Interviewer: Which surface does this antibody Fv cover on Gp42 from Mycobacterium avium? Here are the sequences.

Target: MCRPTLCWNADNVAMLMEFRDIRNRAALAKAINWPRTTVYRSFNEDWSGRVRMEVLVAMSVTFDVPIGWLVLDPQER

Starting binder: VH: EVQLVESGGGLVQPGGSLRLSCAASGFTLSSYAMHWVRQAPGKGLEWVASIWPKLGSTSYADSVKGRFTISADTSKNTAYLQMNSLRAEDTAVYYCARLEPIESPRGTPFFLLLYWGQGTLVTVSS VL: DIQMTQSPSSLSASVGDRVTITCRASQSIYNFLAWYQQKPGKAPKLLIYSASTLQSGVPSRFSGSRSGTDFTLTISSLQPEDFATYYCQQYFQLFRLTFGQGTKVEIK

Predicted structure:
């Protein structure tokens, strides 16, 4: 496939989750006020996965971090 | 009080192996990401490897990938750097450091190397 | 990897001089930039994080600034105890850290 895939920066996300005492994806869903199904489709248990835009925006706003910090830049891989 | 103590440095022949230890006290090592940073004599700082034991995540600088292995023993609260196939350019003081979460005045989290050990010297020489 | 290009590699200045050290990131790192001071035989000491925020206990003569991917450490009035090597370090990628090459500051 030629389409680029935007992926979470799992290391940065995992560190953020530990800092905010968010133990799992269900806790994240509660913290950002989105359904668990939406978060589970975007995140694996290790905080890797494909970015869903609504989750990205919610995380950036909720945790006051730039969106670019939460994702892997496909051009810098 | 947070303390990090490196040990295991010494003189080793090229092609040899050495294991460095970073003993942690004052915190639970498995709750933090740990880094090894080295400094060749008269040279700058170079990041070497990272581990976050809780997630099982490891990463390595290209200069050491395939030769060095970072690990942690949670029962001993100690991180390790196994160094194989050592080369003269691996000669350096090796520091371990903890990635520290710091909350900025605006509440934005930052993750910095605040706590460093004293360093342990590795010399790779015939 | 994110390259950090630091300049100058060394400088010599008199007590009281204003000293400026620069660091350029190879990509946007926002304000995820720290400055360290290292004296001979010692581990690095954090001076500045978030590009411009002074760590506790750091004298106010130290300041940091950012313009895009260019970062500056300034010592407004150099003191004898500021003889050291200074490093920038990006922490935008938490498990792929990179440092600038260092700037050795020598006092005449």
């Amino acid at each position: 496939m030629c389409r680029p895939t935007l992926c979470w920066n799992a290391d940065n996300v995992a560190m953020l989750m530990e800092f905010r005492d968010i133990r799992n994806r269900a806790a994240l869903a509660k913290a950002i006020n989105w359904p668990r199904t939406t978060v589970y489709r975007s995140f694996n248990e290790d905080w890797s996965g494909r970015v869903r835009m609504e989750v990205l925006v919610a995380m950036s706003v909720t945790f006051d971090v730039p969106i670019g910090w939460l994702v892997l830049d496909p051009q810098e891989r | 009080e947070v303390q990090l103590v490196e040990s295991g440095g010494g003189l080793v022949q090229p092609g040899g192996s050495l294991r460095l230890s970073c003993a942690a006290s004052g915190f639970t090592l498995s709750s933090y990401a740990m880094h090894w940073v080295r400094q060749a004599p008269g040279k700058g700082l170079e990041w070497v490897a990272s581990i976050w034991p809780k997630l099982g995540s490891t990463s390595y600088a290209d200069s050491v990938k395939g030769r060095f292995t970072i690990s942690a023993d949670t029962s001993k609260n100690t991180a390790y750097l196994q160094m194989n196939s050592l080369r003269a350019e691996d000669t350096a003081v090796y520091y371990c450091a903890r990635l520290e979460p710091i909350e900025s005045p605006r509440g934005t989290p930052f993750f910095l190397l605040l706590y460093w050990g004293q360093g342990t010297l590795v010399t790779v020489s015939s | 990897d994110i390259q950090m290009t630091q300049s100058p590699s060394s400088l010599s200045a008199s007590v009281g001089d204003r000293v400026t050290i620069t660091c350029r990131a190879s990509q946007s790192i926002y304000n995820f930039l720290a400055w360290y001071q290292q004296k001979p035989g010692k581990a690095p000491k954090l001076l500045i994080y978030s590009a411009s925020t002074l760590q506790s206990g750091v004298p106010s003569r130290f300041s940091g600034s950012r313009s895009g991917t260019d970062f500056t450490l300034t010592i407004s009035s150099l003191q004898p105890e500021d003889f050291a090597t200074y490093y920038c370090q990006q922490y935008f990628q938490l498990f792929r850290l990179t440092f600038g090459q260092g700037t050795k500051v020598e006092i005449k």

Designer: It covers a helix bearing M15, E18 and F19, and a neighbouring patch around P66 and W69. Binder residues are marked HC or LC for heavy or light chain, numbered sequentially along each; unmarked residues are the target's. All structures and outcomes here are computed, not measured. Each candidate is compared with the template, the best design so far.

Interviewer: Would HC S57Y with LC Q93N help or hurt the interaction?

Designer: Hurt badly, the prediction says. HC S57 in CDR-H2 has no steady contact, and LC Q93 in CDR-L3 only grazes N12. The candidate has no reliable pose, and those sparse contacts don't explain why.

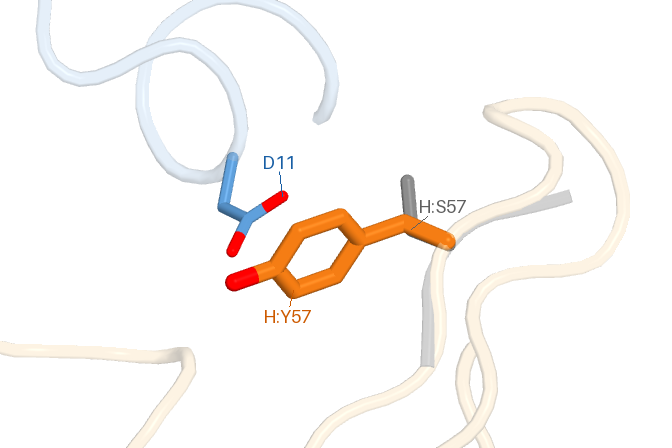
HC S57Y near D11, overlaid on the template's pose, with old side chains gray, new ones orange and target residues blue. These views use one predicted model apiece and draw its polar contacts as dashes; the text follows the consensus of the predictions, so the two can differ.

Interviewer: Would HC F111G with LC F92V be a gain or a loss?

Designer: A large predicted loss, with no dependable pose. In the template, HC F111 in CDR-H3 rests against M15, F19 and W69, and LC F92 against G68 and W69. Removing both rings probably hollows out the hydrophobic centre.

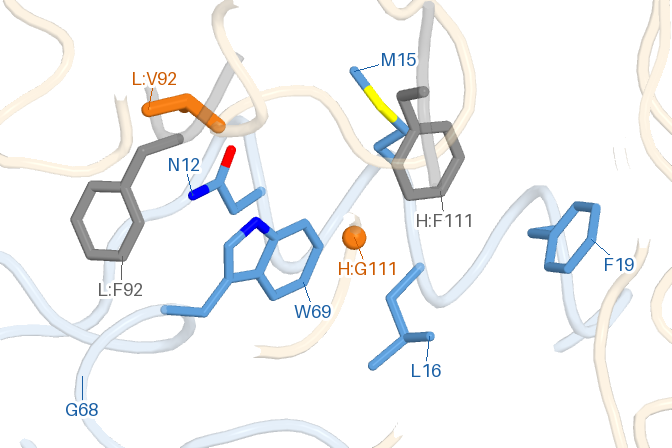
LC F92V and HC F111G with N12, M15, L16, F19, G68 and W69.

Interviewer: What is your best estimate for HC W52Y with LC F92V?

Designer: Binding is preserved, by this estimate. In CDR-H2, tyrosine gives up tryptophan's contact with A14, keeps M15 and hydrogen-bonds to E18. The valine leaves G68 and W69, while its backbone bonds to N9 and N12. That tolerance points to HC F111G as the likelier problem in the previous pair. The template stays.

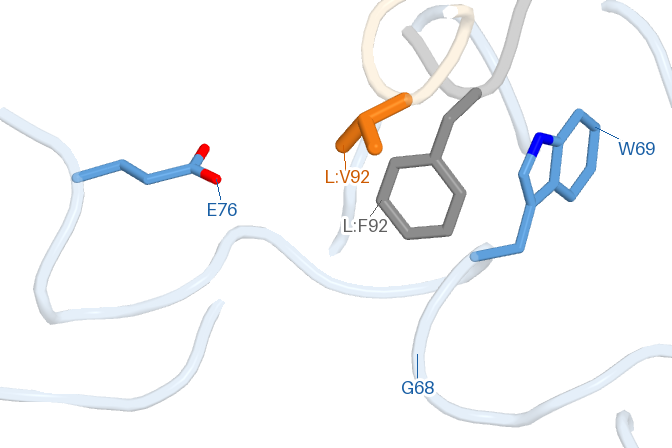
LC F92V with G68, W69 and E76.

Interviewer: Does the HC L55R variant hold on as well as before?

Designer: Yes, and even better, as modelled. Leucine in CDR-H2 just brushes A14. Arginine lies against it, forms a salt bridge with D11 and hydrogen-bonds to the D46 backbone. A long, positive side chain seems to suit this acidic edge. This becomes the template.

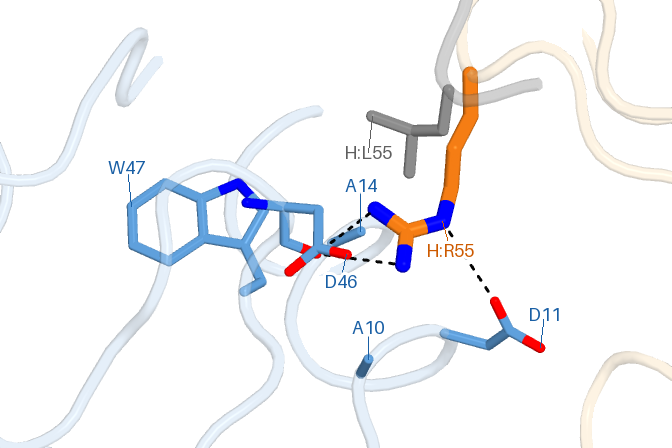
HC L55R with A10, D11, A14, D46 and W47.

Interviewer: Does LC F92L weaken or strengthen binding?

Designer: It weakens predicted binding. Leucine still touches W69, but loses G68 and the backbone hydrogen bond to W69. The smaller side chain may cover this patch less well here.

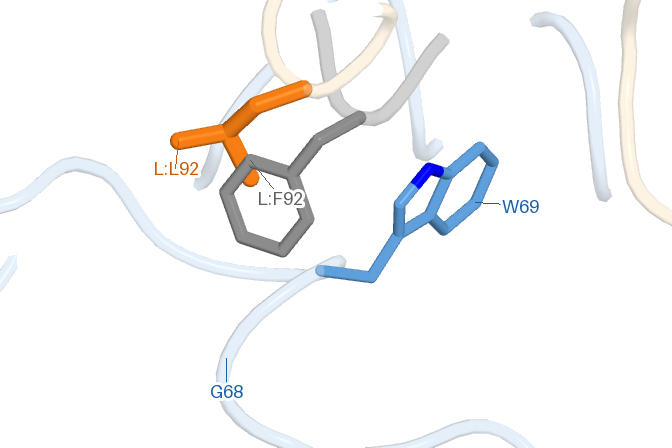
LC F92L with G68 and W69.

Interviewer: What happens with HC R55G and LC Q27L?

Designer: Predicted binding deteriorates. Glycine loses all of arginine's contacts, while the leucine in CDR-L1 gains one with E76. A nonpolar touch on glutamate is probably poor compensation for a salt bridge.

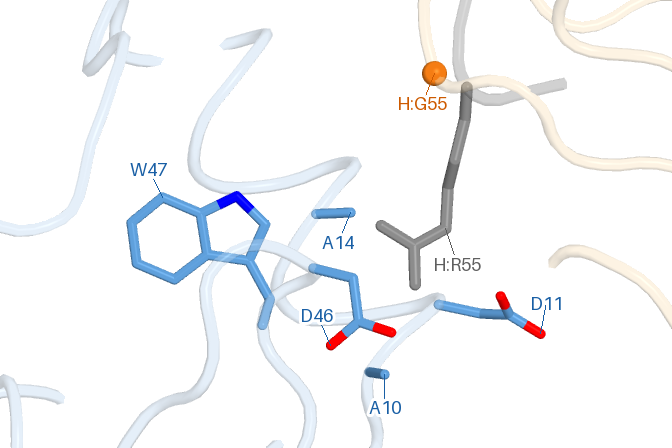
HC R55G with A10, D11, A14, D46 and W47.

Interviewer: Would HC W52Y, R55F, P109M and F111L together help or hurt?

Designer: Hurt greatly, with no settled pose predicted. They remove the charge facing D11, the central phenylalanine, and the rigid CDR-H3 proline lying against L16, F19 and V65. The blame can't be divided among four replacements.

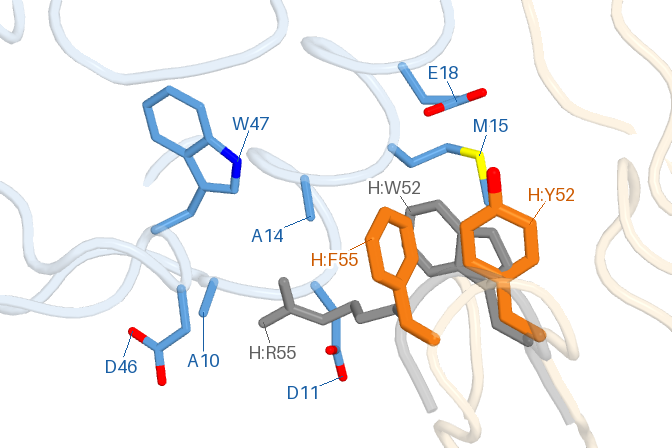
HC W52Y and R55F, overlaid on the template's pose, with A10, D11, A14, M15, E18, D46 and W47.

Interviewer: Is HC F111H with LC F32M a gain or a loss?

Designer: A computed loss. Methionine in CDR-L1 keeps the old contacts with P66 and W69, but histidine has no steady hold on M15, F19 or W69. Its smaller, polar ring probably fits that greasy site poorly.

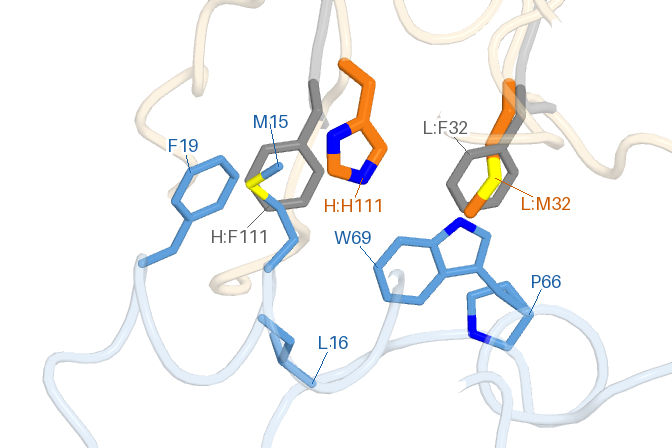
HC F111H and LC F32M with M15, L16, F19, P66 and W69.

Interviewer: How would you estimate HC R55K with HC R106S?

Designer: They preserve binding, by this estimate. Lysine only skims A14, D46 and W47, and serine in CDR-H3 drops a salt bridge to D64, while LC Y30 gains a bond to the G68 backbone. With two salt bridges gone, the contacts hardly explain the tie; keeping positive charge near D11 may be enough. The template is unchanged.

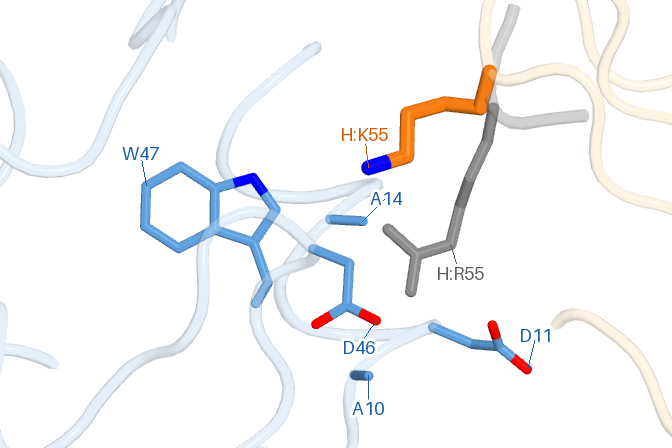
HC R55K with A10, D11, A14, D46 and W47.

Interviewer: With HC L99V, E103F and F111L plus LC F32W, does it hold on as well?

Designer: No, far less well in the prediction, which finds no trustworthy pose. In the template, HC L99 in CDR-H3 touches M15, and HC E103 pairs with R20. Changing these and both rings beside W69 may disturb too much at once.

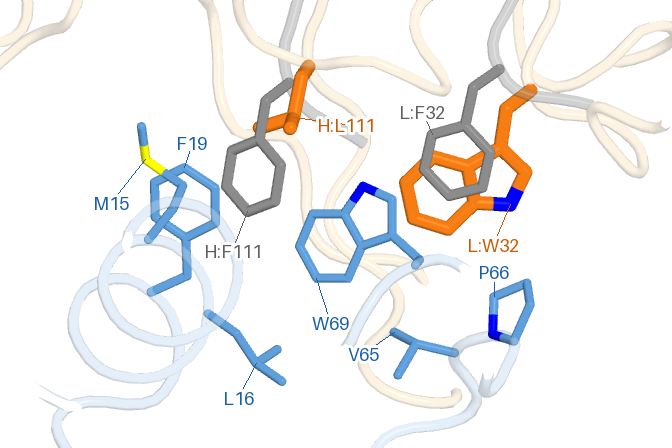
HC F111L and LC F32W with M15, L16, F19, V65, P66 and W69.

Interviewer: Does HC F111L alone weaken or strengthen binding?

Designer: It weakens it, as computed. Leucine keeps M15 but loses F19 and W69, and nearby HC L99 and P101 lose contacts too. Hydrophobicity alone seems insufficient: the site apparently needs phenylalanine's broad ring.

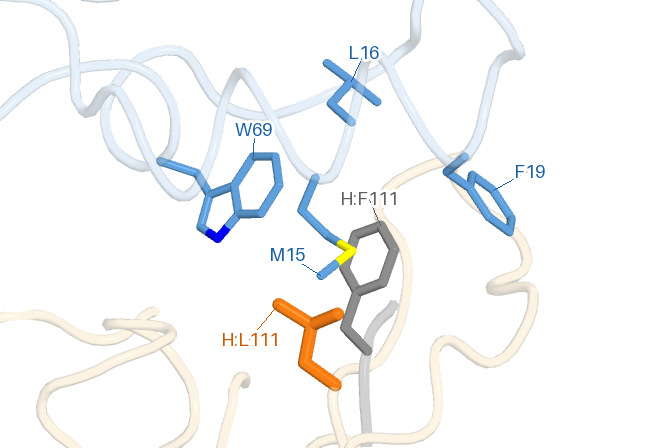
HC F111L with M15, L16, F19 and W69.

Interviewer: What happens when the binder carries LC F32Y?

Designer: Predicted binding improves, so this is the new template. Both rings sit against P66 and W69. The added hydroxyl makes no evident new bond, leaving the gain unexplained.

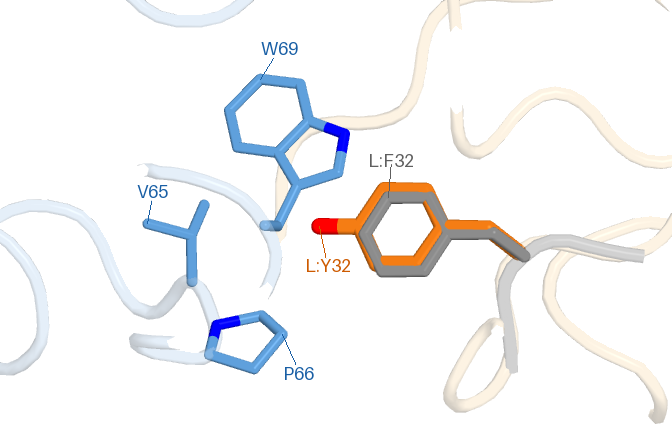
LC F32Y with V65, P66 and W69.

Interviewer: Would HC W52S, R55D and G107F with LC F92Q help or hurt?

Designer: Hurt severely, by prediction; no pose is convincing. Two aromatic contacts are stripped away, aspartate may repel D11, and phenylalanine may crowd the CDR-H3 spot where glycine's backbone bonds to R20. Any could contribute.

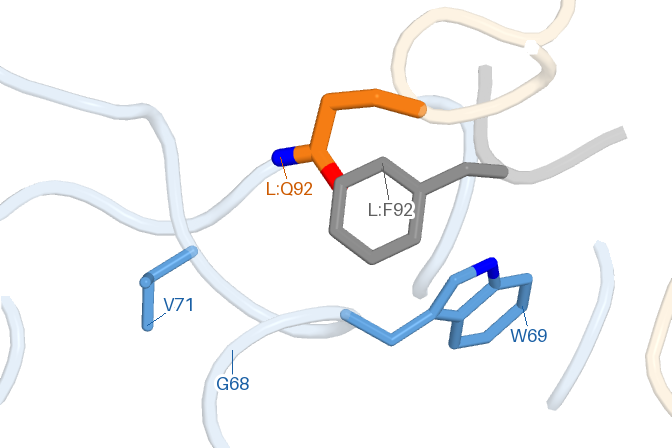
LC F92Q with G68, W69 and V71.

Interviewer: Are HC T108K and F110H with LC Q27R and F92L a gain or a loss?

Designer: A predicted gain, and all four enter the template. LC R27 turns a simple contact with E76 into salt bridges with D73 and E76. In CDR-H3, lysine touches D64 without threonine's hydrogen bond, and HC 110 has no steady contact either way. LC L92 sheds G68 and the bond to W69, as it did alone. The new charge pairing is a plausible cause, but it isn't isolated.

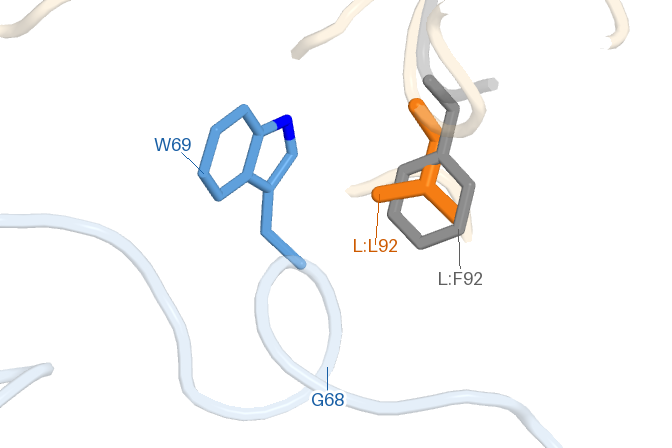
LC F92L with G68 and W69.

Interviewer: Your estimate for HC I102L and G107S with LC Y30D and L94E?

Designer: They weaken binding greatly, by this estimate. HC 102 loses a faint touch on F19, and serine loses the backbone bond to R20. In CDR-L1, aspartate keeps P66 but not G68; in CDR-L3, glutamate keeps M15 but not N12 or W69. Putting acids against this largely nonpolar patch is probably costly.

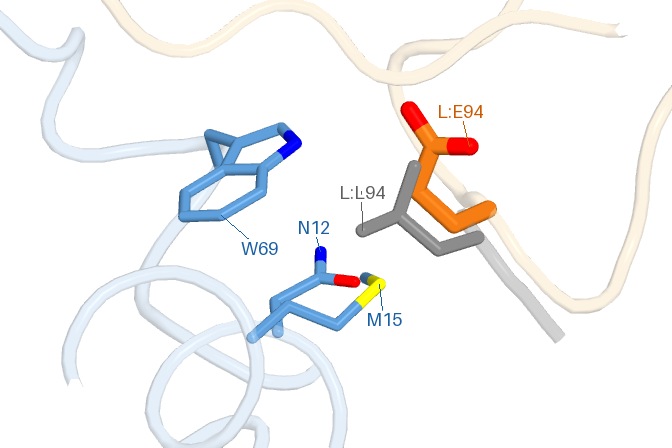
LC L94E with N12, M15 and W69.

Interviewer: Does HC I102L with LC F95L hold on as well?

Designer: No, less well, as modelled. HC 102 again slips off F19, and the CDR-L3 leucine keeps D11 but loses phenylalanine's contact with M15. Thinner coverage of the helix may be the reason, though either replacement could be responsible.

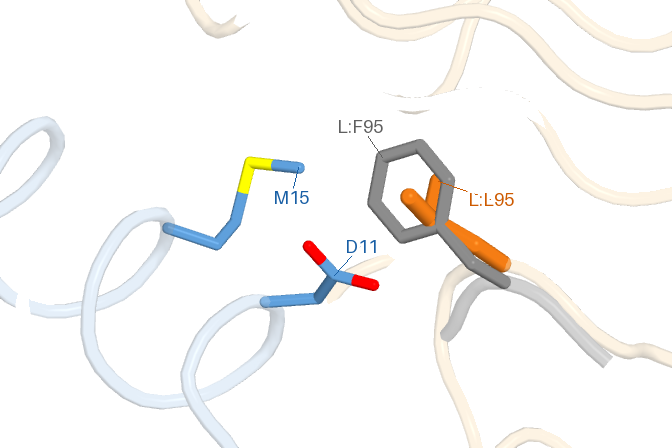
LC F95L with D11 and M15.

Interviewer: Does HC L112I with LC Q93N weaken or strengthen binding?

Designer: It strengthens predicted binding, and both are carried forward. HC 112 in CDR-H3 has no steady contact before or after. Where glutamine grazes N12 and E76, the shorter asparagine hydrogen-bonds to N9. HC S57 also bonds to D11, and LC L92's backbone to W69. These bonds may explain the gain, and they make HC S57Y the stronger suspect in the first candidate.

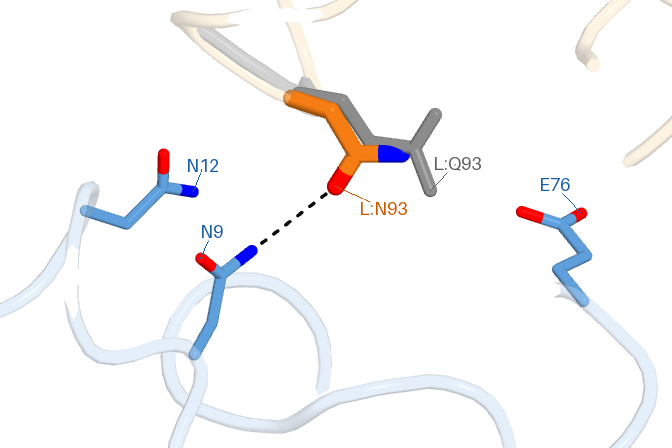
LC Q93N with N9, N12 and E76.

Interviewer: What happens with HC K54R?

Designer: Predicted binding stays about level, so the template keeps lysine. Arginine at this CDR-H2 position packs less against E18 but retains the salt bridge, suggesting that the charge is what matters.

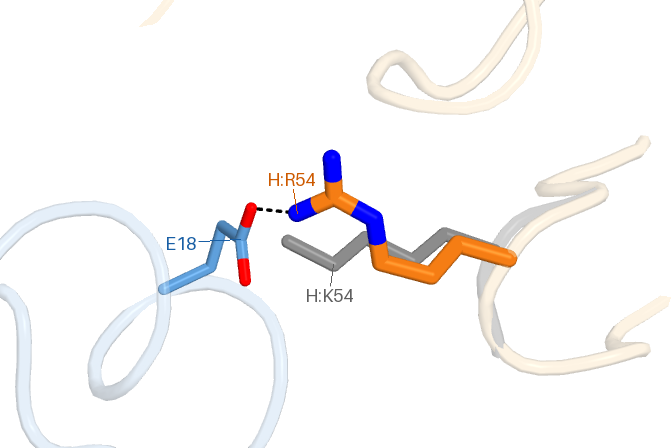
HC K54R with E18.

Interviewer: Which design comes out best overall?

Designer: The one with HC L55R, T108K, F110H and L112I, and LC Q27R, F32Y, F92L and Q93N. It is predicted to bind far better than the start, with a confidently modelled interface.

Final binder: VH: EVQLVESGGGLVQPGGSLRLSCAASGFTLSSYAMHWVRQAPGKGLEWVASIWPKRGSTSYADSVKGRFTISADTSKNTAYLQMNSLRAEDTAVYYCARLEPIESPRGKPHFILLYWGQGTLVTVSS VL: DIQMTQSPSSLSASVGDRVTITCRASRSIYNYLAWYQQKPGKAPKLLIYSASTLQSGVPSRFSGSRSGTDFTLTISSLQPEDFATYYCQQYLNLFRLTFGQGTKVEIK

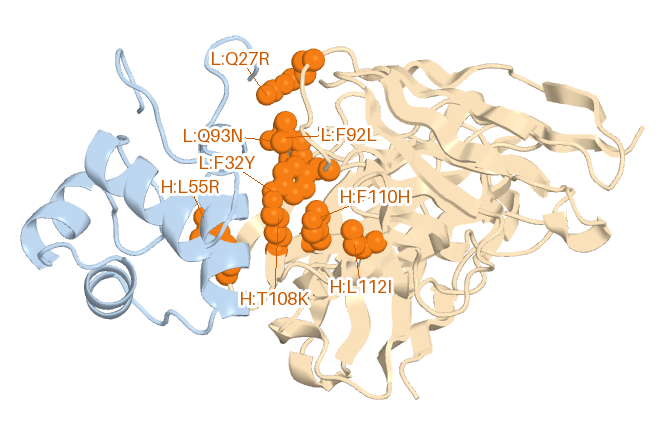
The final complex, with the target pale blue, the binder pale orange and side chains that differ from the start as orange spheres.

Interviewer: So what does this target want from a binder?

Designer: The predictions favor a hydrophobic centre with complementary charges around it. Over M15, F19 and W69, that means phenylalanine at HC 111, flanked by HC P109 and LC L94. Tyrosine suits LC 32 against P66 and W69, and the best design keeps rings at HC 52, LC 30 and LC 95. LC 92 is more forgiving, depending on its neighbours.

At the rim, they favor positive side chains at HC 54 for E18, HC 55 for D11 and, less certainly, LC 27 for D73 and E76. Small polar residues at HC 57 and LC 93 reach D11 and N9, while HC E103 and the HC G107 backbone meet R20.

They argue against a smaller or polar residue at HC 111. On the weaker evidence of combined replacements, they also disfavor losing the positive charge at HC 55, enlarging HC 57 or 107, and placing acids at LC 30 or 94.